The target is a member of the SgcJ/EcaC family of oxidoreductases, from an actinomycete, and the binder is a nanobody. The site poses a mixed chemical problem. A helix offers the small and oily residues A59, A62, L63 and L64, interrupted by the basic R56 and R60 and the acidic E66. Around it lie loops carrying R47, Q68, Y69, R70, R99, P100 and M105. A binder must therefore cover greasy surface while answering several positive charges and one negative one. All structures and all judgments of binding here are computed by a model; nothing has been measured, and whether any design truly binds is unknown.

Target sequence: MTGEAARTTDTDRTRAVWATMARGWKAGSAELFASIFAEDVDFISVRGTAEKGRERVRARHALLFEGQYRDTVLEIRPDLVRHLRGGAVIVHATTRVIRPDGSSMSLTHAQAVLVEDAGAWHIAAFHNMIPAVP

Starting nanobody: QVQLQESGGGLVQAGGSLRLSCAASGTTFIISIMGWYRQAPGKERELVAGIARSGIADYADSVKSRFTISRDNAKNTVYLQMNSLKPEDTAVYYCAAEGLYNILKQYWGQGTQVTVSS

The predicted pose of the binder on its target:
């Protein structure tokens, strides 16, 4: 009983994080994209490169939105939302990057740890990967 | 497809400067981002700097303010000006190019050694 109500509330609250991520991506706005990450986020990209901090994530994506991600759309589907003790939330998500011609550029799996501070949810840890089996 | 040719590496005393160059040839129209990575013995390869065709650049924190990346789109050439060099900058520096709309395809140069003596 308690787990279901908490999951529903956390799912609603975390939807804004993914919506903002997708909106930032579509706009090519590294500032908006990075805003949903904690200031001290631990970020691991799809290629396995580690970045520390919101500013590093912003700077890297400013470059990517002018390069390989230019004019692409990000689709995000949370597959698992699980509440941890202390209020953190683990999310497993499937993400797709869609090219301007509508074709899929990538399909990835991500794990994210979300934390709430002052009523806002942020990603404290993010790890993206390409699954070996699609 | 795409070939990358690096130049400008060498031996320099701490506090000195070097300028690396990397020229791309082949099907260069598919290149979106060019940049530099480095690898010191026993360490993983790390990003140093990257630059888009527009001139927007990104730098690793360890080199920010000391290194400057620039790009000549007409020549398909990227440059790395390295100032105030430190012994910890000693590494093989690799030019890299990234393809437009291809998340995994990177093109690499052969690497050029930079050695900073104390």
């Amino acid at each position: 009983m308690t787990g279901e109500a908490a999951r529903t509330t956390d799912t609603d609250r975390t939807r804004a994080v993914w919506a903002t991520m997708a909106r930032g991506w579509k706009a090519g706005s590294a500032e908006l994209f990075a805003s949903i990450f904690a200031e001290d986020v631990d970020f691991i990209s799809v290629r396995g490169t580690a970045e520390k901090g919101r500013e590093r994530v912003r700077a890297r994506h400013a470059l990517l939105f002018e390069g390989q991600y230019r004019d692409t759309v990000l689709e995000i589907r949370p597959d698992l939302v699980r509440h941890l003790r202390g209020g953190a939330v683990i999310v497993h998500a499937t993400t797709r990057v869609i090219r301007p011609d509508g074709s899929s550029m990538s399909l990835t799996h991500a794990q994210a740890v979300l934390v709430e501070d002052a009523g806002a949810w942020h990603i404290a840890a993010f790890h993206n990967m390409i699954p070996a089996v699609p | 497809q795409v070939q990358l040719q690096e130049s400008g590496g060498g031996l320099v005393q701490a506090g000195g400067s070097l300028r690396l160059s990397c020229a791309a040839s082949g099907t260069t129209f598919i290149i979106s981002i060019m940049g530099w990575y480095r690898q010191a013995p026993g360490k993983e390869r790390e990003l140093v700097a990257g630059i888009a065709r527009s001139g927007i650049a990104d730098y690793a924190d360890s080199v920010k303010s000391r290194f400057t990346i620039s790009r000549d789109n007409a020549k398909n050439t990227v440059y790395l000006q390295m100032n105030s060099l430190k012994p910890e900058d000693t590494a093989v520096y690799y030019c890299a190019a990234e393809g437009l709309y291809n998340i995994l395809k990177q093109y690499w140069g052969q690497g050029t050694q930079v050695t900073v003596s104390s």

Residues are numbered sequentially along each chain, not by an antibody scheme. In the starting design, the first loop (CDR1) places S32 and I33 on the target's G67, with I33 also covering L63 and L64. The second (CDR2) brings A52, S54 and I56 to E66, and D58 to R56. The third (CDR3) spans the loops, with E98 paired to R47 and R60, Y101 set among T72, R99 and P100, and L104 against I130.

The first design combines A52F+I103V. In the starting nanobody, A52 of CDR2 rests against the target's E66, while I103 of CDR3 covers V46, Y69, M105 and S106 and makes a backbone hydrogen bond to R47. The pair is much less likely to bind, by the model, and the starting design remains the working design. Neither new residue receives a reliable placement, so there are no contacts to compare. The bulk of phenylalanine in place of a small alanine may be one cause, but the two changes are not separated.

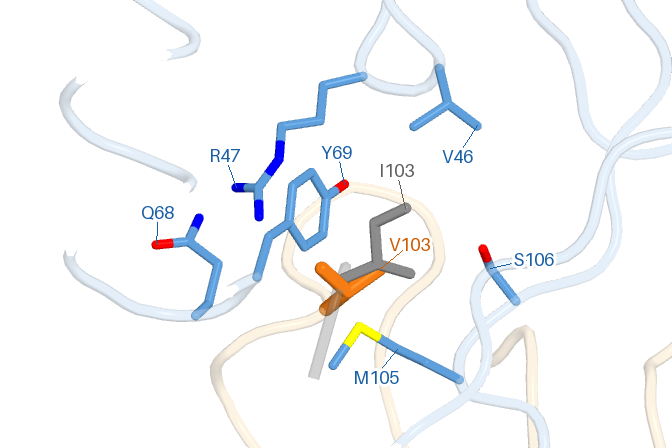
Close-up of I103V near the target's V46, R47, Q68, Y69, M105 and S106, with the old side chain gray, the new one orange and the target's residues blue. In every panel, a dashed line is a polar contact in that particular model; only those that persist from model to model count as bonds in the text.

The second design makes a single substitution in CDR2, D58→M. D58 forms a salt bridge with the target's R56 and lies against A59 and L63. Predicted binding is greatly reduced, and the substitution is dropped. The model gives no dependable pose for M58. A plausible reason is charge: methionine can offer an oily surface, but it cannot pair with an arginine.

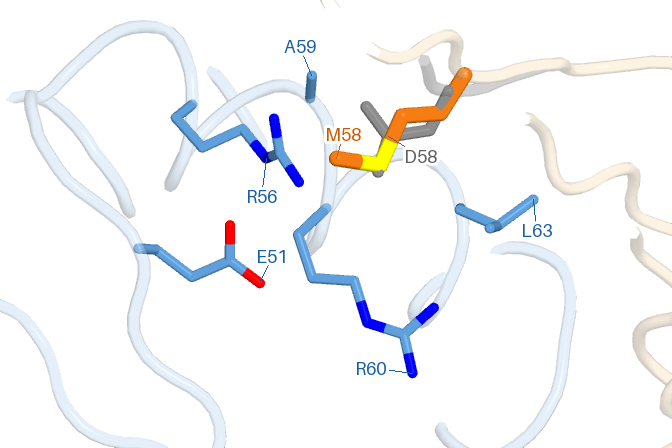
Close-up of D58M, with the target's E51, R56, A59, R60 and L63.

The next design joins I51→L+Y59→N, both in CDR2. Each old residue makes only marginal contact, I51 with the target's L63 and Y59 with its R56. The combination is computed to be highly unfavorable, and the working design stands. With no trustworthy pose for L51 or N59, and so little contact beforehand, the interface does not explain the size of the drop.

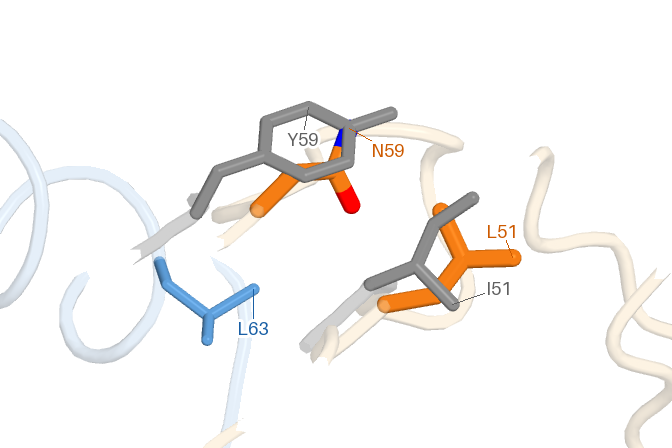
Close-up of I51L and Y59N, with the target's L63.

I33→V+Y101→K follows, touching CDR1 and CDR3 together. I33 covers the target's L63, L64 and G67. Y101 packs against T72, R99 and P100, exchanges a backbone hydrogen bond with Q68, makes another from its backbone to R99, and uses its side chain to bond the backbone of R70. The modelled interaction becomes far weaker, and neither substitution is kept. No confident arrangement emerges for either residue. Lysine probably suits this pocket poorly, since it replaces an aromatic ring with a positive charge close to arginines, though the change at position 33 may contribute.

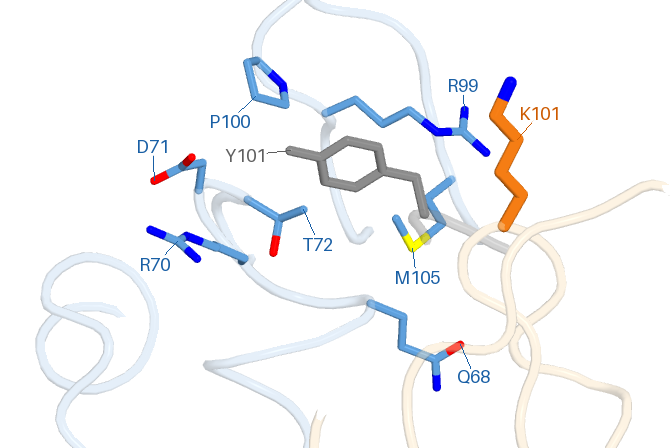
Close-up of Y101K, with the target's Q68, R70, D71, T72, R99, P100 and M105.

Two CDR3 positions change in the following design, E98→D+I103→N. E98 bridges the target's R47 and R60; I103 has the broad contacts already described, with V46, Y69, M105 and S106, and its backbone bond to R47. This design is more likely to bind, by the model, and both substitutions are carried forward. D98 keeps its salt bridge with R47, loses the one with R60 and gains packing on Q68, while N103 is left resting on M105 alone. The shorter acid still answers a positive charge, which may help, but the contact list at 103 shrinks, and the gain cannot be assigned to either substitution.

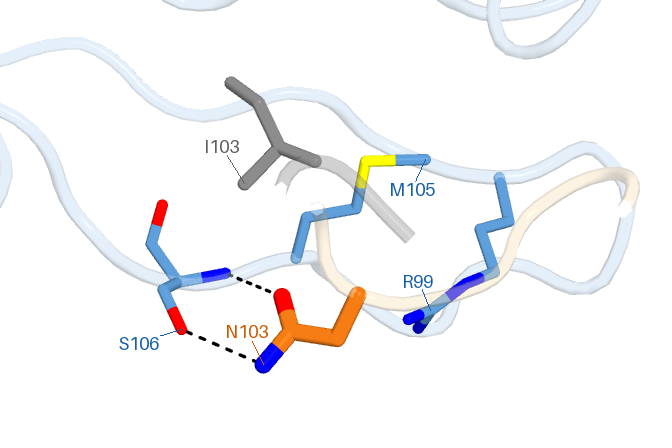
Close-up of I103N, old and new binders overlaid, with the target's R99, M105 and S106.

On this new working design, I33→W+D58→L is introduced. I33 still covers the target's L63, L64 and G67, and D58 now forms salt bridges with both R56 and R60 while packing on A59, R60 and L63. Predicted binding falls steeply, and the working design is retained. The model is unsure where W33 and L58 sit. Leucine, like methionine before it, removes the negative charge facing two arginines, a likely part of the loss, although the large tryptophan enters at the same time.

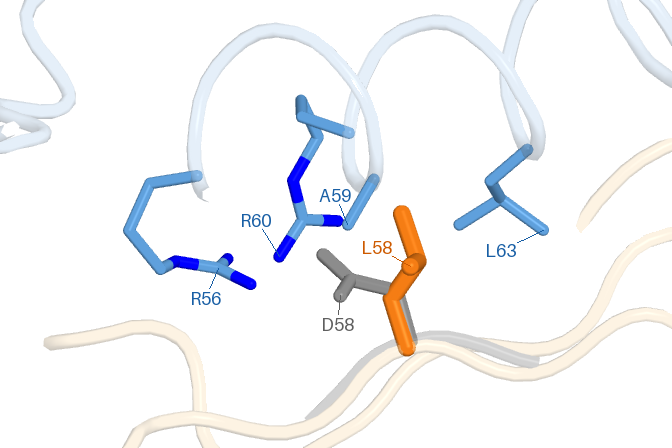
Close-up of D58L overlaid on the earlier design, with the target's R56, A59, R60 and L63.

L100→H, alone, alters a CDR3 residue that only grazes the target's G67 and Q68. The design is much less likely to bind, by the model, and leucine stays. H100 touches the same two residues and R70, equally lightly, while the neighboring Y101 loses its hydrogen bond to the backbone of R70. Histidine is more polar than leucine, but these small shifts do not account for so large a drop.

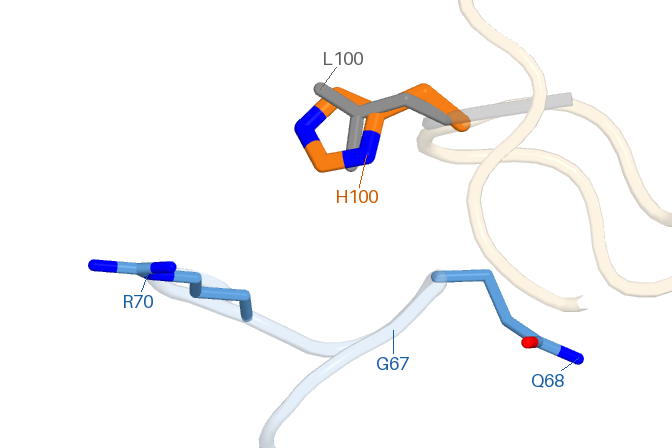
Close-up of L100H, with the target's G67, Q68 and R70.

The next design pairs I33→W with Q106→D. I33 occupies its patch of L63, L64 and G67, and Q106, in CDR3, lies against the target's R47. The combination is computed to be strongly unfavorable and is set aside. Neither residue is placed with confidence. An acid near R47 is reasonable on charge alone, so the bulk of tryptophan is the likelier difficulty, but the pairing leaves this unproven.

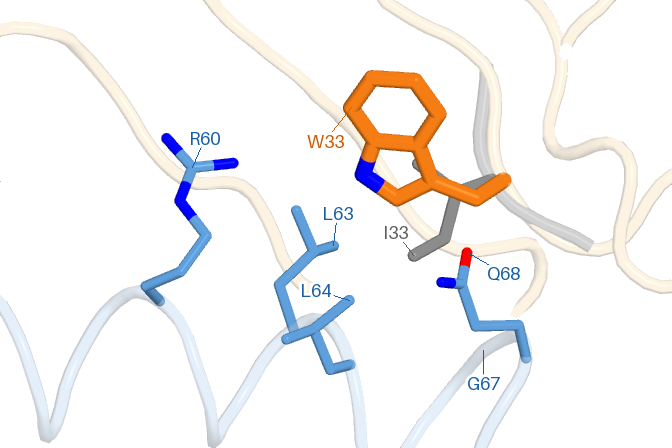
Close-up of I33W overlaid on the earlier design, with the target's R60, L63, L64, G67 and Q68.

I33→V+D58→N tests gentler changes of size at the same CDR1 and CDR2 positions, where I33 meets the leucines and D58 pairs with R56 and R60. The modelled interaction again weakens severely, and the working design is unchanged. No firm pose is available for V33 or N58. Asparagine is nearly the size of aspartate but carries no charge, so the missing charge is a reasonable suspect, with the valine as a possible accomplice.

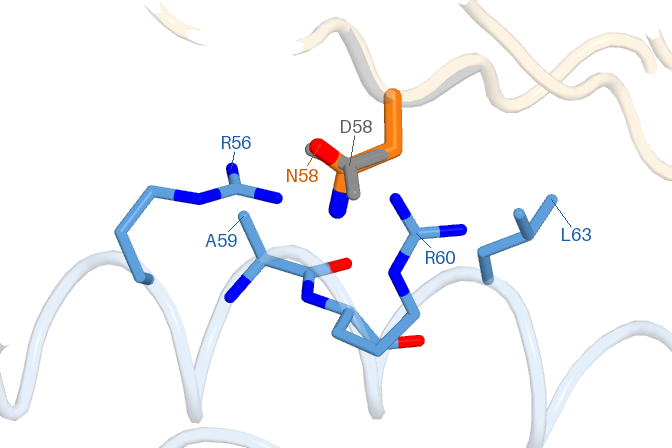
Close-up of D58N overlaid on the earlier design, with the target's R56, A59, R60 and L63.

I56→V+G99→T comes next. I56 of CDR2 packs on the target's E66, and G99 of CDR3 merely brushes Q68. Predicted binding is essentially unchanged, and the substitutions are not adopted. V56 still packs on E66 and T99 still brushes Q68, in keeping with the even result; valine is only slightly smaller than isoleucine. Y101 again loses its bond to the backbone of R70, here without a visible penalty.

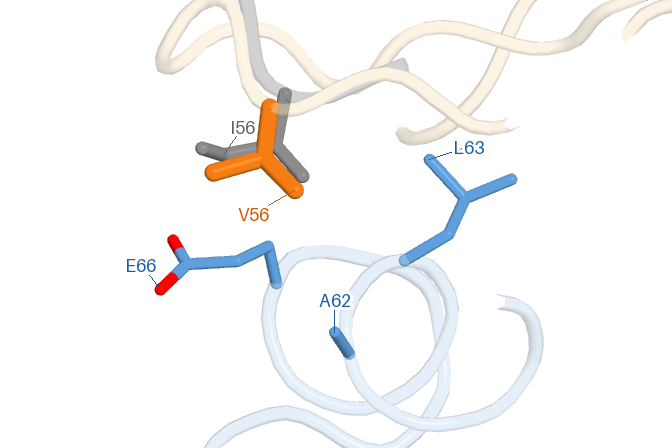
Close-up of I56V, with the target's A62, L63 and E66.

In D58→I+G99→L, the CDR2 aspartate with its two arginine partners is replaced along with the glycine that lightly meets Q68. Binding is predicted to be weaker, a plain loss though not among the largest, and neither substitution is retained. This time the pose is readable: I58 keeps the packing on A59, R60 and L63 but has no salt bridge. D61 of the binder picks up one with R56, and L100 now packs on Q68. The likely lesson is that oily contact does not replace charge at position 58, even with some compensation nearby.

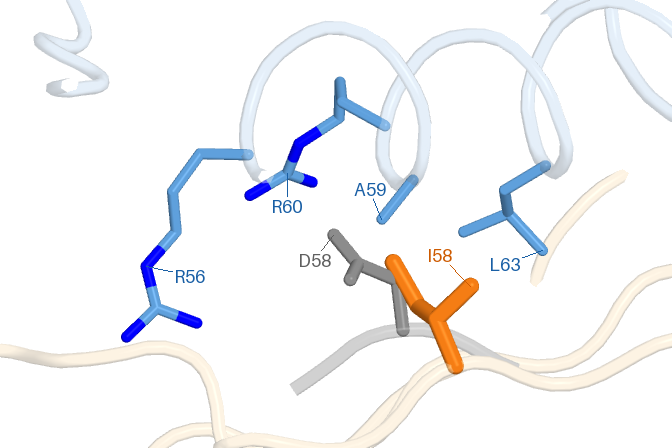
Close-up of D58I, with the target's R56, A59, R60 and L63.

I56→W stands alone, replacing the CDR2 isoleucine that lies against E66. The design is computed to be far less favorable, and I56 remains. W56 has no reliable pose. Since valine is tolerated here in company with G99T, the much greater size of tryptophan is a likely cause.

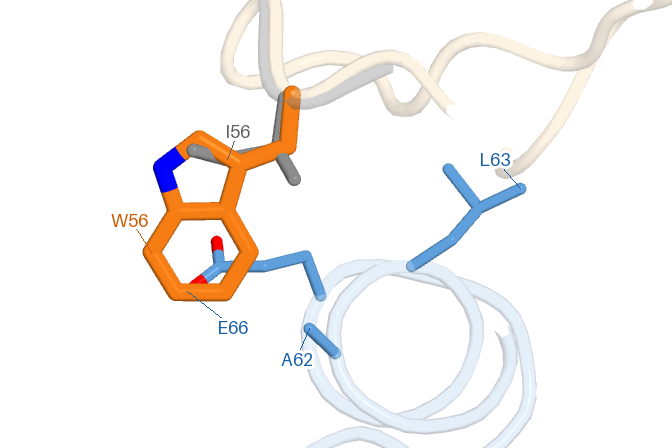
Close-up of I56W overlaid on the earlier design, with the target's A62, L63 and E66.

I30→N+N102→D changes CDR1 and CDR3. I30 has no steady contact with the target, and N102 only skims M105. Predicted binding is improved, and both substitutions join the working design. N30 still makes no steady contact; D102 lightly touches R47 and Q68 as well as M105. A new negative charge near R47 may help, but the contribution of N30 is not isolated. Y101 loses its bond to the backbone of R70 once more, so that bond does not appear essential.

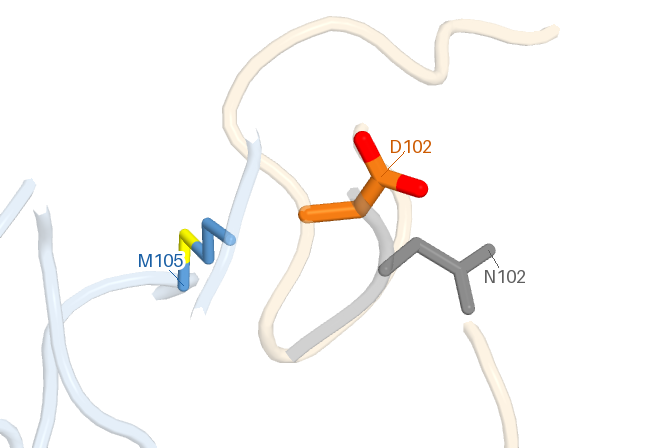
Close-up of N102D, with the target's M105.

G50→I+Q106→N is built on this improved design. G50, in CDR2, sits at the margin of L63, and Q106 packs on R47. The result is much less likely to bind, by the model, and is not carried forward. Both new residues lack a confident placement. Isoleucine adds considerable bulk where there was no side chain, a possible reason, though the shorter N106 may share the blame.

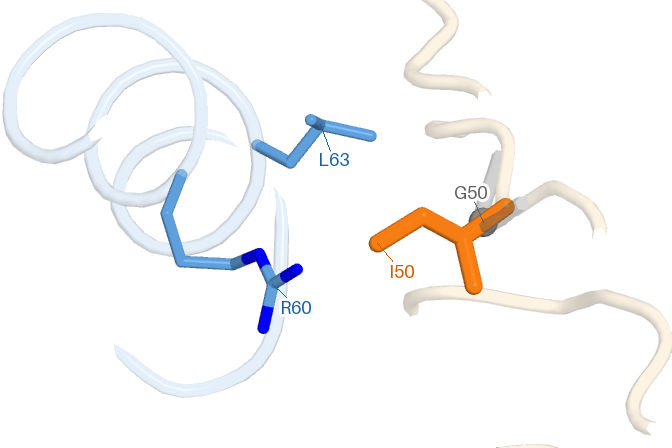
Close-up of G50I, with the target's R60 and L63.

G99→L now appears by itself, at the CDR3 glycine that just reaches Q68. The modelled interaction gets stronger, and L99 enters the working design. Its contact with Q68 is as slight as before, so the contacts do not explain the gain. The result does make D58I the likelier source of the earlier loss, when the two were combined.

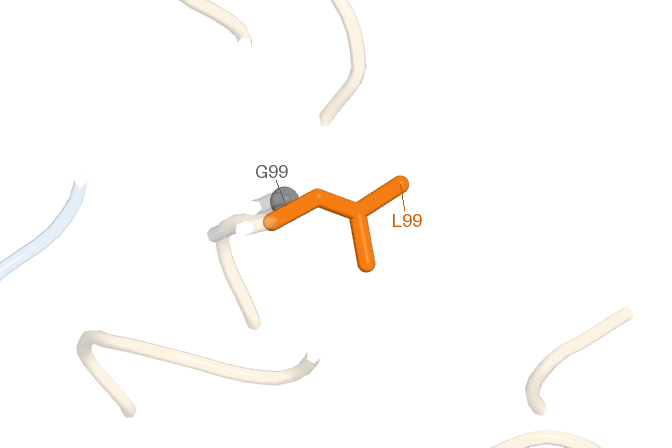
Close-up of G99L; no target residue is close enough to be drawn.

A52→Y+D58→Q returns to CDR2, where A52 rests on E66 and D58 bridges R56 and R60 while packing on A59 and L63. Predicted binding drops sharply, and the working design keeps both original residues. Neither Y52 nor Q58 is confidently positioned. Glutamine is polar but uncharged, so it cannot restore the salt bridges; the bulky tyrosine may add to the problem.

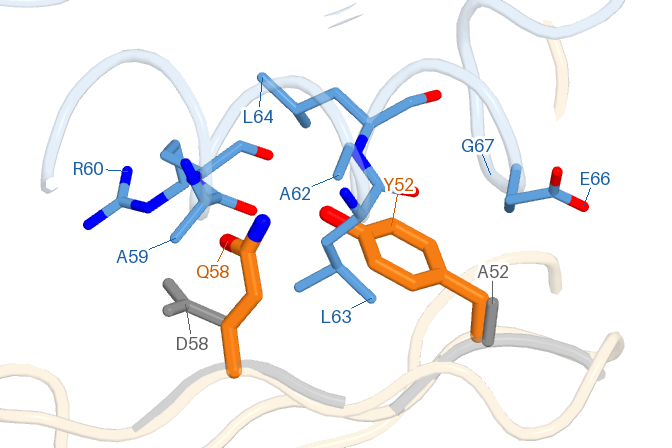
Close-up of D58Q and A52Y overlaid on the earlier design, with the target's A59, R60, A62, L63, L64, E66 and G67.

The best design overall is therefore the one reached with G99L, carrying I30N, E98D, G99L, N102D and I103N. It is computed to be much more likely to bind than the starting nanobody, with a confident predicted interface.

Final nanobody: QVQLQESGGGLVQAGGSLRLSCAASGTTFNISIMGWYRQAPGKERELVAGIARSGIADYADSVKSRFTISRDNAKNTVYLQMNSLKPEDTAVYYCAADLLYDNLKQYWGQGTQVTVSS

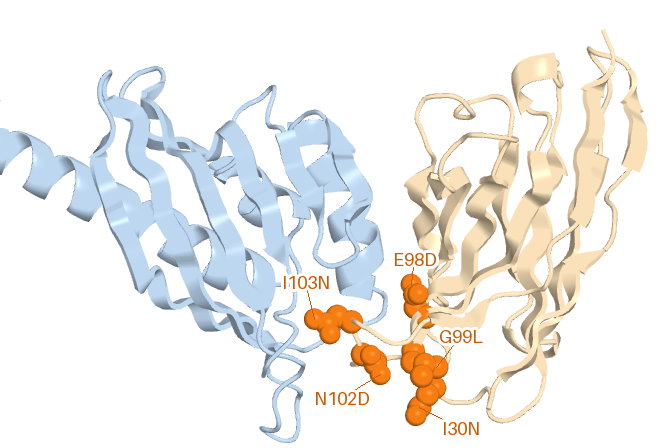
The whole final complex, target pale blue and binder pale orange, with the side chains that differ from the start shown as orange spheres.

What the predictions favor at this target is a charged anchor set within a close-fitting, oily surface. Position 58 is the clearest case: aspartate faces R56 and R60, and all five uncharged replacements fare worse, methionine on its own and the others in combinations. An acid at 98, facing R47, is also favored, with aspartate doing well alongside N103; D102 may add to this, though it arrives with N30. Position 33 seems to want isoleucine against L63, L64 and G67, since valine and tryptophan both appear only in failing pairs. Position 56 accepts isoleucine, probably valine, but not tryptophan. Small residues look safest at 50 and 52, where larger ones were tried only in company. In CDR3, Y101 holds the T72, R99 and P100 pocket, and lysine there is best avoided; leucine is favored at 99 and 100, and histidine at 100 is not. Q106 is best left against R47, although its replacements were never tested alone. Above all, the predictions advise against trading the charge at 58 for grease, or forcing large aromatic rings into the tight CDR1 and CDR2 contacts.